# Side-chain replacements in a minibinder for the ribonuclease P protein

Target, the ribonuclease P protein component from Lentisphaerota: MGRDPVQFGKATLKKEEKLCLHSEFDYVRCSGREFPGRLMLMVVAESPNPSGGIPRFGVICSRRFSGKAVIRNRARRLIKESFRLIKNNIRPCNVLFITRKALLGKKLLDVQKEMMYLLAKANFWIKND

Starting binder, 94 residues: SEEAMEELKDEVQDFLFSIQYEVPSEIFAYFDEPKIIQMIDAGIGTKTVEEVIEELIEYVENIEFNFEGEEQKIAEEAKENALDDLEVLLKEAQ

Modelled complex:
Amino acid sequence: MGRDPVQFGKATLKKEEKLCLHSEFDYVRCSGREFPGRLMLMVVAESPNPSGGIPRFGVICSRRFSGKAVIRNRARRLIKESFRLIKNNIRPCNVLFITRKALLGKKLLDVQKEMMYLLAKANFWIKND
Amino acid sequence: SEEAMEELKDEVQDFLFSIQYEVPSEIFAYFDEPKIIQMIDAGIGTKTVEEVIEELIEYVENIEFNFEGEEQKIAEEAKENALDDLEVLLKEAQ
């Protein structure tokens, strides 16, 4: 495998780009639309900020995915890194990614490809011209 | 370094966020996430990442739940999950 993941602009993650409060999770869970993929379930809602905002994400990787912390840690990092690399092409939103078992053994490019597909299906992907 | 400590905070928030999703809010409250974040922040400039993680492990190990039956079992499992996640981070810091 000789190809690196695609990078879109400068992809530094900032604190405000992460969902961290229970109420933020509840907002997406109650207001969002579900987009199931093979590797992950994406739940995405419009930003609650009426002036727009930035894309903000959270990752849920529970014991239902794996009972082994090292495996959960890797999965969370793959999702986080995938989001970091593509965030500049995402419209303002609040989005949750819930890992599915098929993600086990997958690589960053696999995760990034599905994440981009789901965001495009949800009309939150910004194509470069 | 300050950058490494911010990275630790990010990783800890990630696994706590997943636990928060899994358990009732009454159980998650025992973790006292604000206290955990304060412990990490207090280490910036004064402690190594390894030292802070060891303090977090001690803190979580000493959480005492006061539930019954299945709820107590759920709480103890969440505690073990948090300790397992901290151990992964500890090994990476070493």

The target site is rich in basic residues, including Lys18, Arg63, Arg72, Arg76, Arg77 and Lys80, with nonpolar surface around Phe25, Ile60, Ala69 and Val70. The binder meets it with helices 1 and 5.

All structures and changes in binding described here are computed, and none was checked by experiment. Each trial is compared with the parent sequence, the best design up to that point. Replacements always refer to the binder.

## Trial 1: D14S and Y21F

In helix 1, Asp14 forms salt bridges with target Lys18 and Lys80, while Tyr21 rests on target Phe25 and Ile60. What happens with serine and phenylalanine there?

Result: The pair is predicted to be neutral and is not kept. Ser14 loses both bridges, but Phe21 preserves the ring contacts, suggesting that this packing needs no hydroxyl.

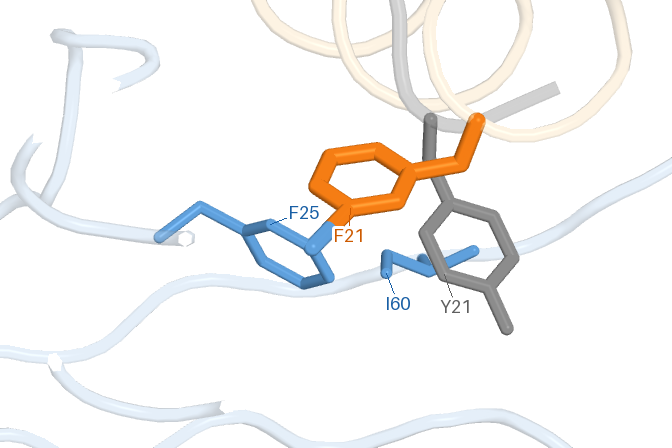
Y21F beside target Phe25 and Ile60, with the old side chain gray, the new one orange and target residues blue. Here and below, any dashes link polar atoms that lie close in one sampled model; the text follows the consensus of the predictions, so the two can differ.

## Trial 2: D14L

How does leucine compare with Asp14, the partner of target Lys18 and Lys80?

Result: It is expected to reduce affinity. Leu14 lies against target Arg76 and Lys80, and binder Asp10 also loses its bridge to Lys80. Since serine was tolerated in trial 1, the cost may come from placing a larger, nonpolar group among charges.

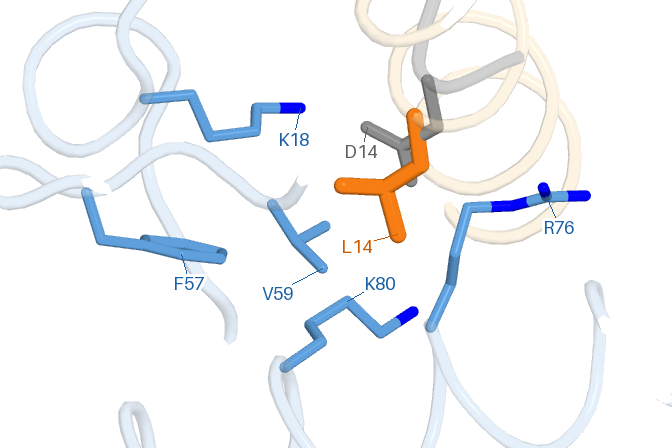
D14L with target Lys18, Arg76 and Lys80.

## Trial 3: Q20R and D85E

Gln20 in helix 1 touches target His22, and Asp85 in helix 5 pairs with target Arg72 and Arg76. What do longer side chains do?

Result: This variant is predicted to bind more tightly and becomes the parent sequence. Arg20 adds a hydrogen bond to His22, while Glu85 keeps both bridges and reaches target Ala69. Extra reach may help at either position.

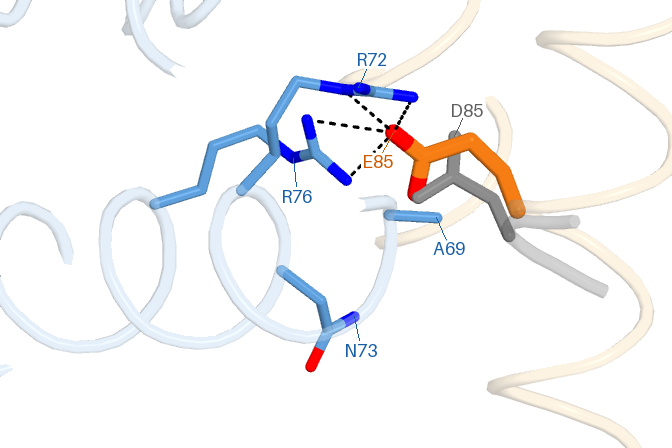
D85E with target Ala69, Arg72 and Arg76.

## Trial 4: F17D and V88E

Phe17 in helix 1 lies against target Phe25, and Val88 in helix 5 against target Ala69, Val70 and Asn73. Can acids take their places?

Result: The combination is predicted to be deleterious. Neither acid gains a salt bridge, and binder Tyr21 loses contact with Phe25. Charges probably shed water against these nonpolar surfaces without compensation.

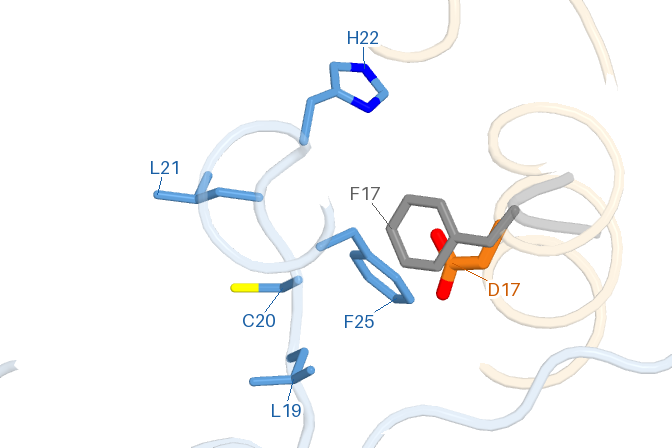
F17D with target His22 and Phe25.

## Trial 5: D14Q and R20N

Asp14 bridges target Lys18 and Lys80, and Arg20 hydrogen-bonds to target His22. How do uncharged amides fare?

Result: Together they are predicted to impair binding. Gln14 only grazes the target, whereas Asn20 retains the bond to His22. The lost bridges are an incomplete explanation, because Ser14 lacked them too; glutamine's size or the loss of arginine may contribute.

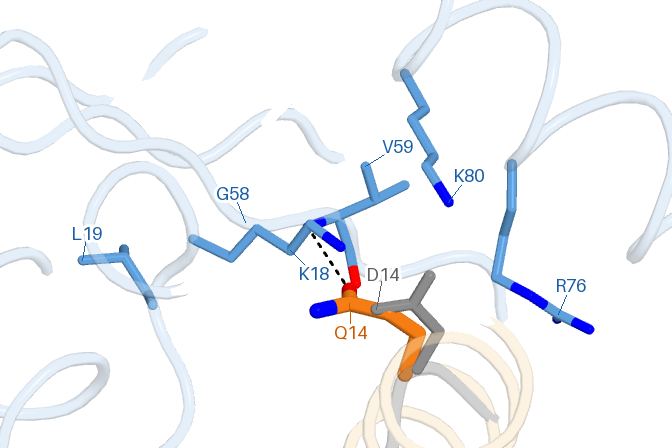
D14Q with target Lys18, Arg76 and Lys80.

## Trial 6: D10Q and N81Y

Asp10 in helix 1 pairs with target Lys18 and Lys80, and Asn81 in helix 5 hydrogen-bonds to target Arg72. What follows from glutamine and tyrosine here?

Result: The pair is predicted to be severely damaging. No reliable bound arrangement emerges, so lost charge pairing and crowding by the ring both remain conjectures.

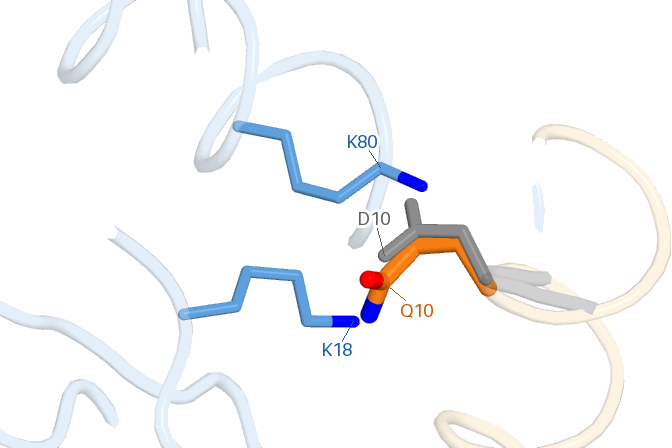
D10Q laid onto the earlier design's pose, with target Lys18 and Lys80.

## Trial 7: N81D

What if Asn81, which hydrogen-bonds to target Arg72, becomes an acid of similar shape?

Result: The replacement is predicted to be tolerated, with no clear gain, and is not kept. Asp81 forms a salt bridge with target Arg63 but gives up the bond to Arg72, perhaps an even trade.

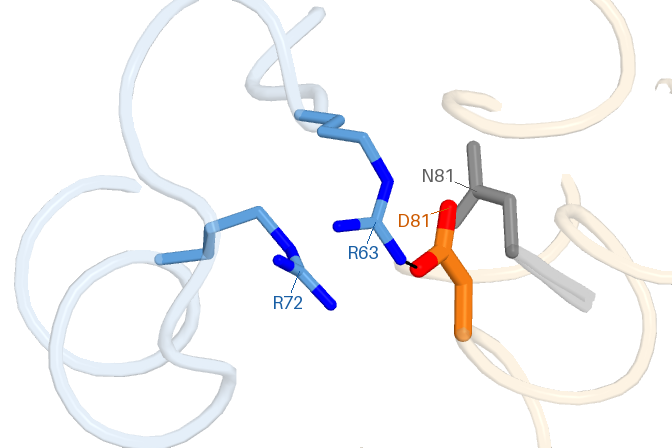
N81D with target Arg63 and Arg72.

## Trial 8: F17M

Phe17 leans on target Phe25. How does a flexible, sulfur-containing chain compare with the ring?

Result: Methionine is expected to enhance affinity and joins the parent sequence. Met17 touches target His22 as well as Phe25. It probably adapts to this surface more readily while remaining nonpolar.

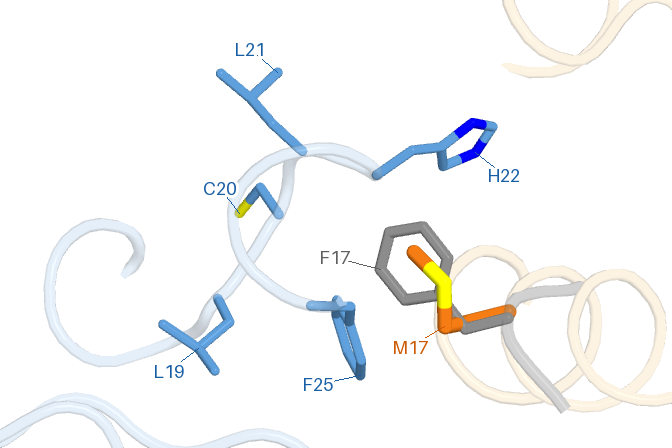
F17M with target His22 and Phe25.

## Trial 9: M17D and R20E

Met17 contacts target His22 and Phe25. Arg20 bonds to His22 and, in this parent sequence, also bridges to target Asp26. What do two acids do here?

Result: The variant is predicted to bind much more weakly. Asp17 touches only Phe25, and Glu20 keeps the His22 bond but loses the bridge. Repulsion from Asp26 and a charge against Phe25 are both plausible causes.

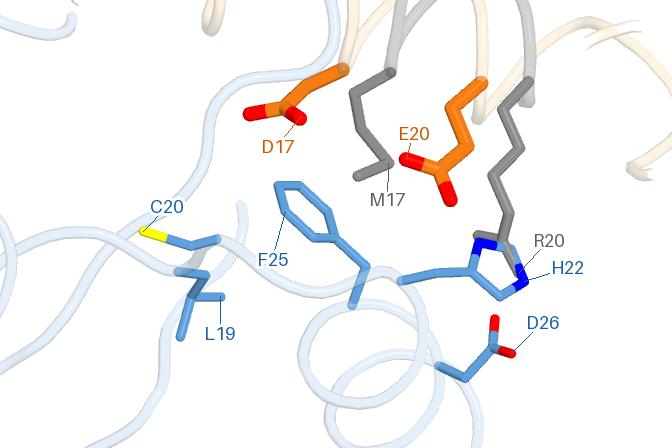
M17D and R20E with target His22, Phe25 and Asp26.

## Trial 10: E11D and L89F

Glu11 in helix 1 bridges target Arg77 and Lys80, while Leu89 in helix 5 just brushes target Asn73 and Arg77. What comes of shortening one and enlarging the other?

Result: The pair is predicted to be deleterious. Asp11 keeps both bridges and Phe89 stays marginal. Binder Glu22 loses its packing against target Arg63, but the contacts offer no clear explanation.

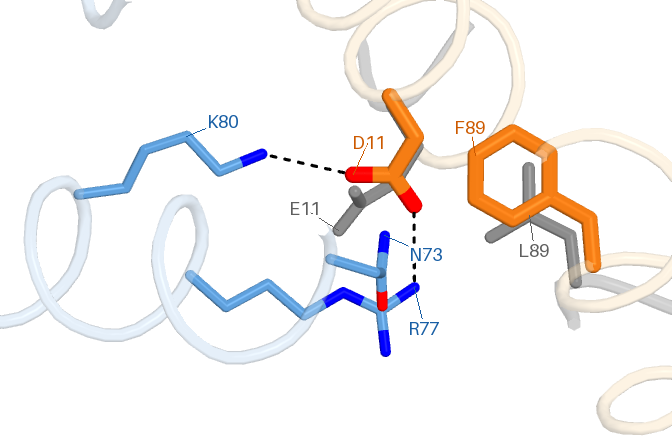
E11D and L89F with target Asn73, Arg77 and Lys80.

## Trial 11: F28N and E85F

Phe28 in helix 2 touches target His22, and Glu85 engages target Ala69, Arg72 and Arg76. How do asparagine and phenylalanine serve instead?

Result: They are expected to reduce affinity sharply, and the complex cannot be modelled with confidence. Phenylalanine cannot replace the salt bridges at position 85, though losing the Phe28 ring may also matter.

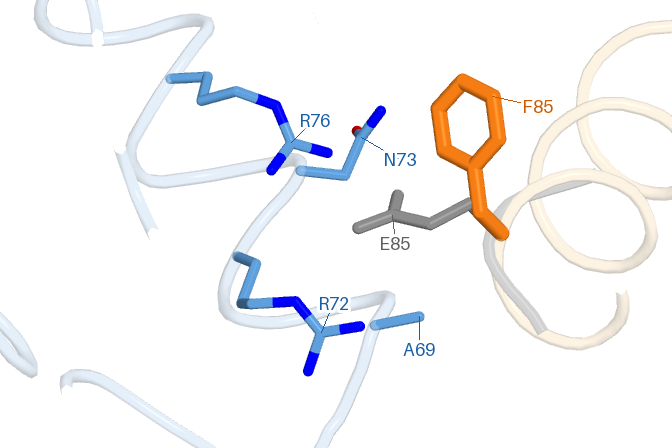
E85F laid onto the earlier design's pose, with target Ala69, Arg72 and Arg76.

## Trial 12: M17F and E85L

Met17 sits against target His22 and Phe25, and Glu85 pairs with target Arg72 and Arg76. What happens when phenylalanine returns and leucine replaces the acid?

Result: This is predicted to impair binding greatly, leaving the binder's placement uncertain. Earlier designs docked with Phe17, so suspicion falls mainly on removing the charge at position 85.

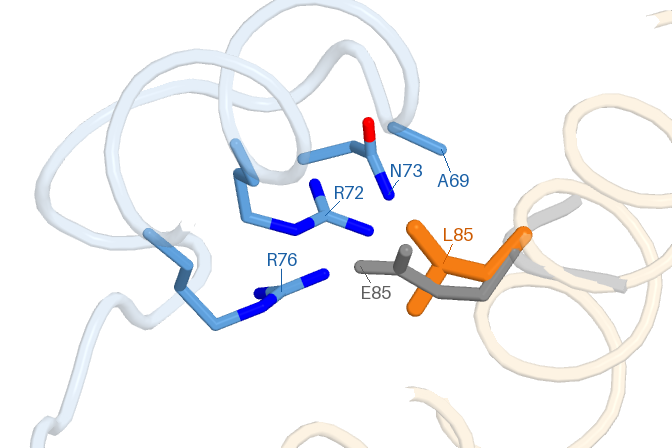
E85L laid onto the earlier design's pose, with target Ala69, Arg72 and Arg76.

## Trial 13: Q13E

Gln13 in helix 1 has no lasting contact with the target. Does an acid there make a difference?

Result: The replacement is predicted to be neutral and is left behind. Glu13 forms a salt bridge with target Lys18. That lysine already has binder Asp10 and Asp14 as partners, so another may add little.

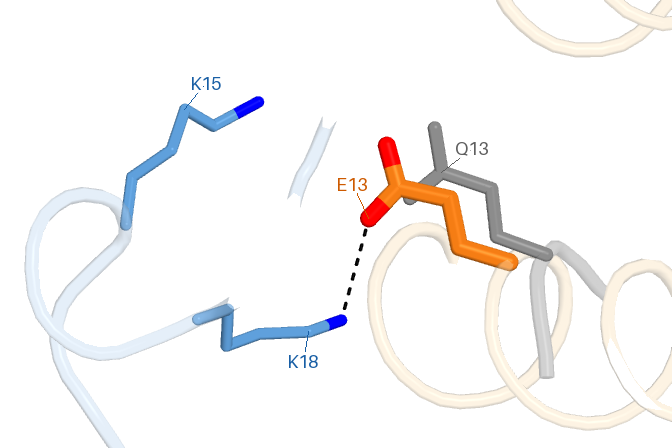
Q13E with target Lys15 and Lys18.

## Trial 14: Q13R and V88H

Gln13 makes no consistent contact, while Val88 nestles against target Ala69, Val70 and Asn73. How are arginine and histidine received?

Result: The combination is predicted to be highly damaging, with no dependable model of the complex. Arg13 might repel target Lys18, or His88 might fit poorly in valine's place.

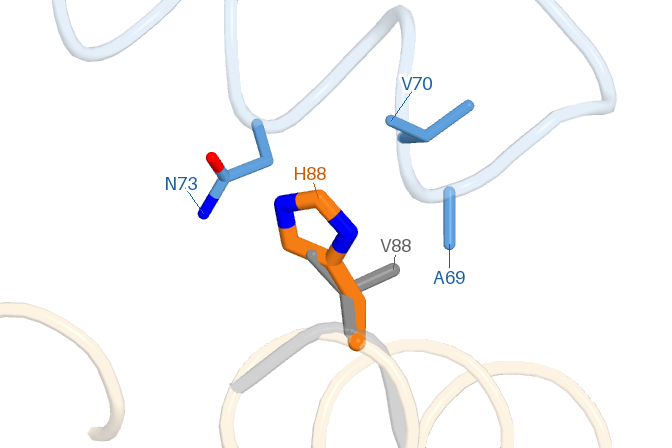
V88H laid onto the earlier design's pose, with target Ala69, Val70 and Asn73.

## Trial 15: E22Q and D84V

Glu22 in helix 1 touches target Ser62 and Arg63 and hydrogen-bonds to the Arg63 backbone. Asp84 in helix 5 skims target Ala69. What if both lose their charge?

Result: The variant is predicted to bind far more weakly. Gln22 keeps the backbone bond and Val84 rests on Ala69, so local contacts explain little. Weaker overall attraction to the basic site may be responsible.

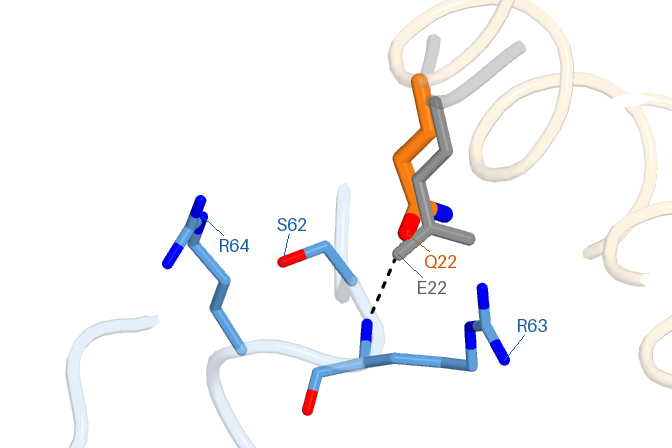
E22Q with target Ser62, Arg63 and Arg64.

## Trial 16: R20E and E85F

Arg20 engages target His22 and Asp26, and Glu85 bridges target Arg72 and Arg76. What is the effect of glutamate and phenylalanine together?

Result: They are predicted to be strongly deleterious, and no trustworthy docking is found. Each removes a charge that complements the target, and either could account for the loss.

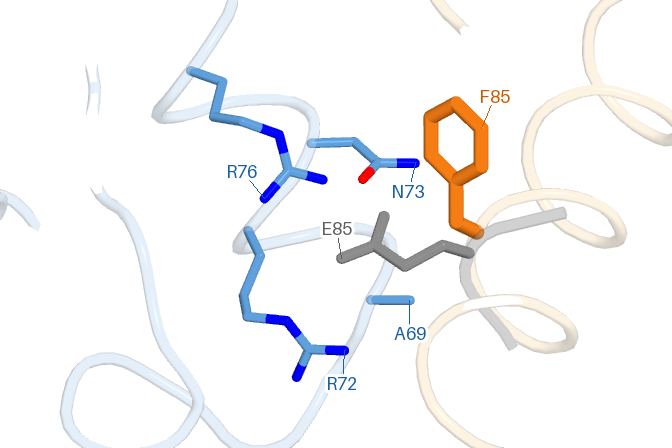
E85F with target Ala69, Arg72 and Arg76.

## Trial 17: F15D and R20L

Phe15 in helix 1 scarcely reaches target Arg76, while Arg20 contacts target His22 and Asp26. How do aspartate and leucine compare?

Result: The pair is expected to reduce affinity substantially. Asp15 gains a bridge to Arg76, but Leu20 disengages and binder Glu22 loses target Ser62 and Arg63. Helix 1 may shift, possibly because Phe15 supported the binder's own fold.

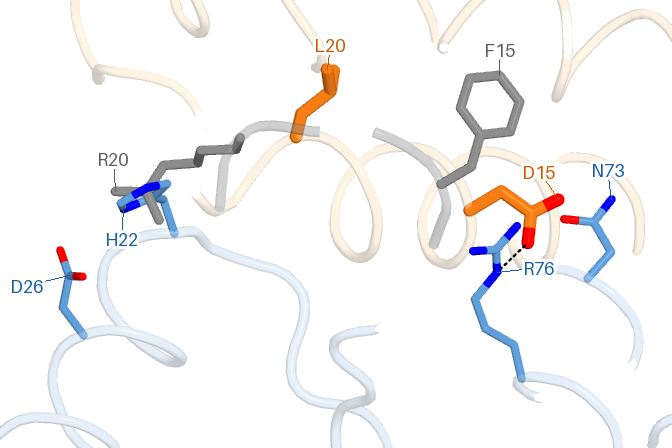
F15D and R20L with target His22, Asp26 and Arg76.

## Trial 18: N81D and E87K

Asn81 touches target Arg63 and hydrogen-bonds to target Arg72. Glu87, also in helix 5, has no stable target contact. What do aspartate and lysine do together?

Result: The pair is predicted to improve binding and is carried forward. Asp81 bridges Arg63 and forms a backbone hydrogen bond with Arg72, while Lys87 stays out of contact. N81D alone was predicted to be neutral in an earlier parent sequence, so the gain may depend on Lys87 or Met17; the contacts do not settle this.

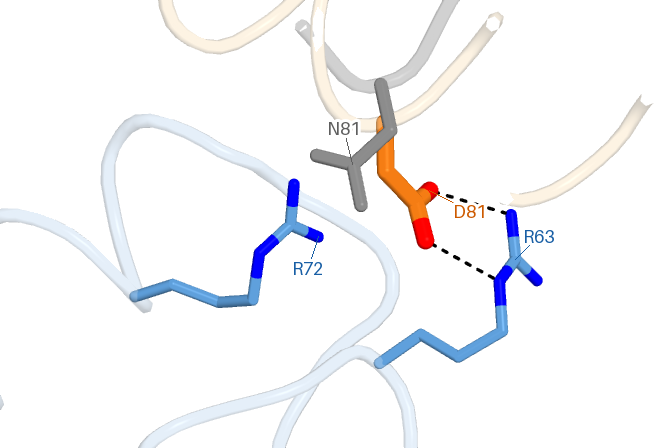
N81D with target Arg63 and Arg72.

## The final design

The best design carries F17M, Q20R, N81D, D85E and E87K. It is predicted to bind far more tightly than the starting binder, with a confidently modelled interface.

Final sequence: SEEAMEELKDEVQDFLMSIRYEVPSEIFAYFDEPKIIQMIDAGIGTKTVEEVIEELIEYVENIEFNFEGEEQKIAEEAKEDALDELKVLLKEAQ

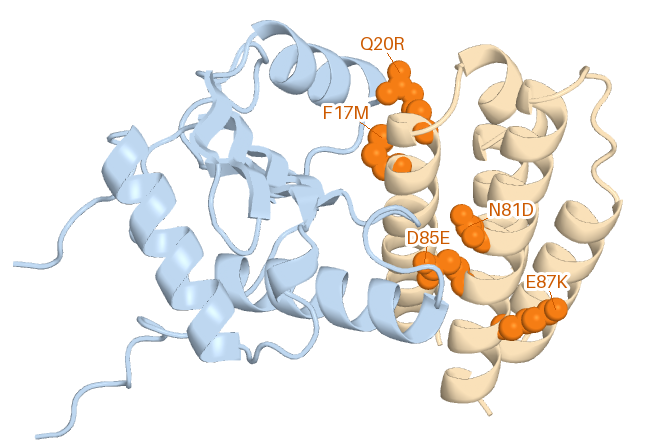
The final complex, with the target pale blue, the binder pale orange and side chains that differ from the start as orange spheres.

## What this target wants

The predictions favor acids facing the target's basic residues: binder Asp10 and Asp14 at Lys18 and Lys80, Glu11 and Glu92 at Arg77, Glu22 at Arg64, Asp81 at Arg63, and Glu85 at Arg72 and Arg76. Every variant lacking the acid at position 85 is predicted to fare much worse, although each carries a second replacement. An extra bridge, as from Glu13, need not help.

Elsewhere they favor flexible, nonpolar Met17 against target His22 and Phe25, an aromatic ring at position 21 against target Ile60, and compact Val88 against target Ala69 and Val70. Binder position 20 appears to suit a positive charge, with arginine reaching target His22 and Asp26.

The predictions argue against leucine at position 14 and, on evidence from paired replacements, against acids at 17, 20 or 88, bulky rings at 81, 85 or 88, and removing the charges at 22 and 84 together.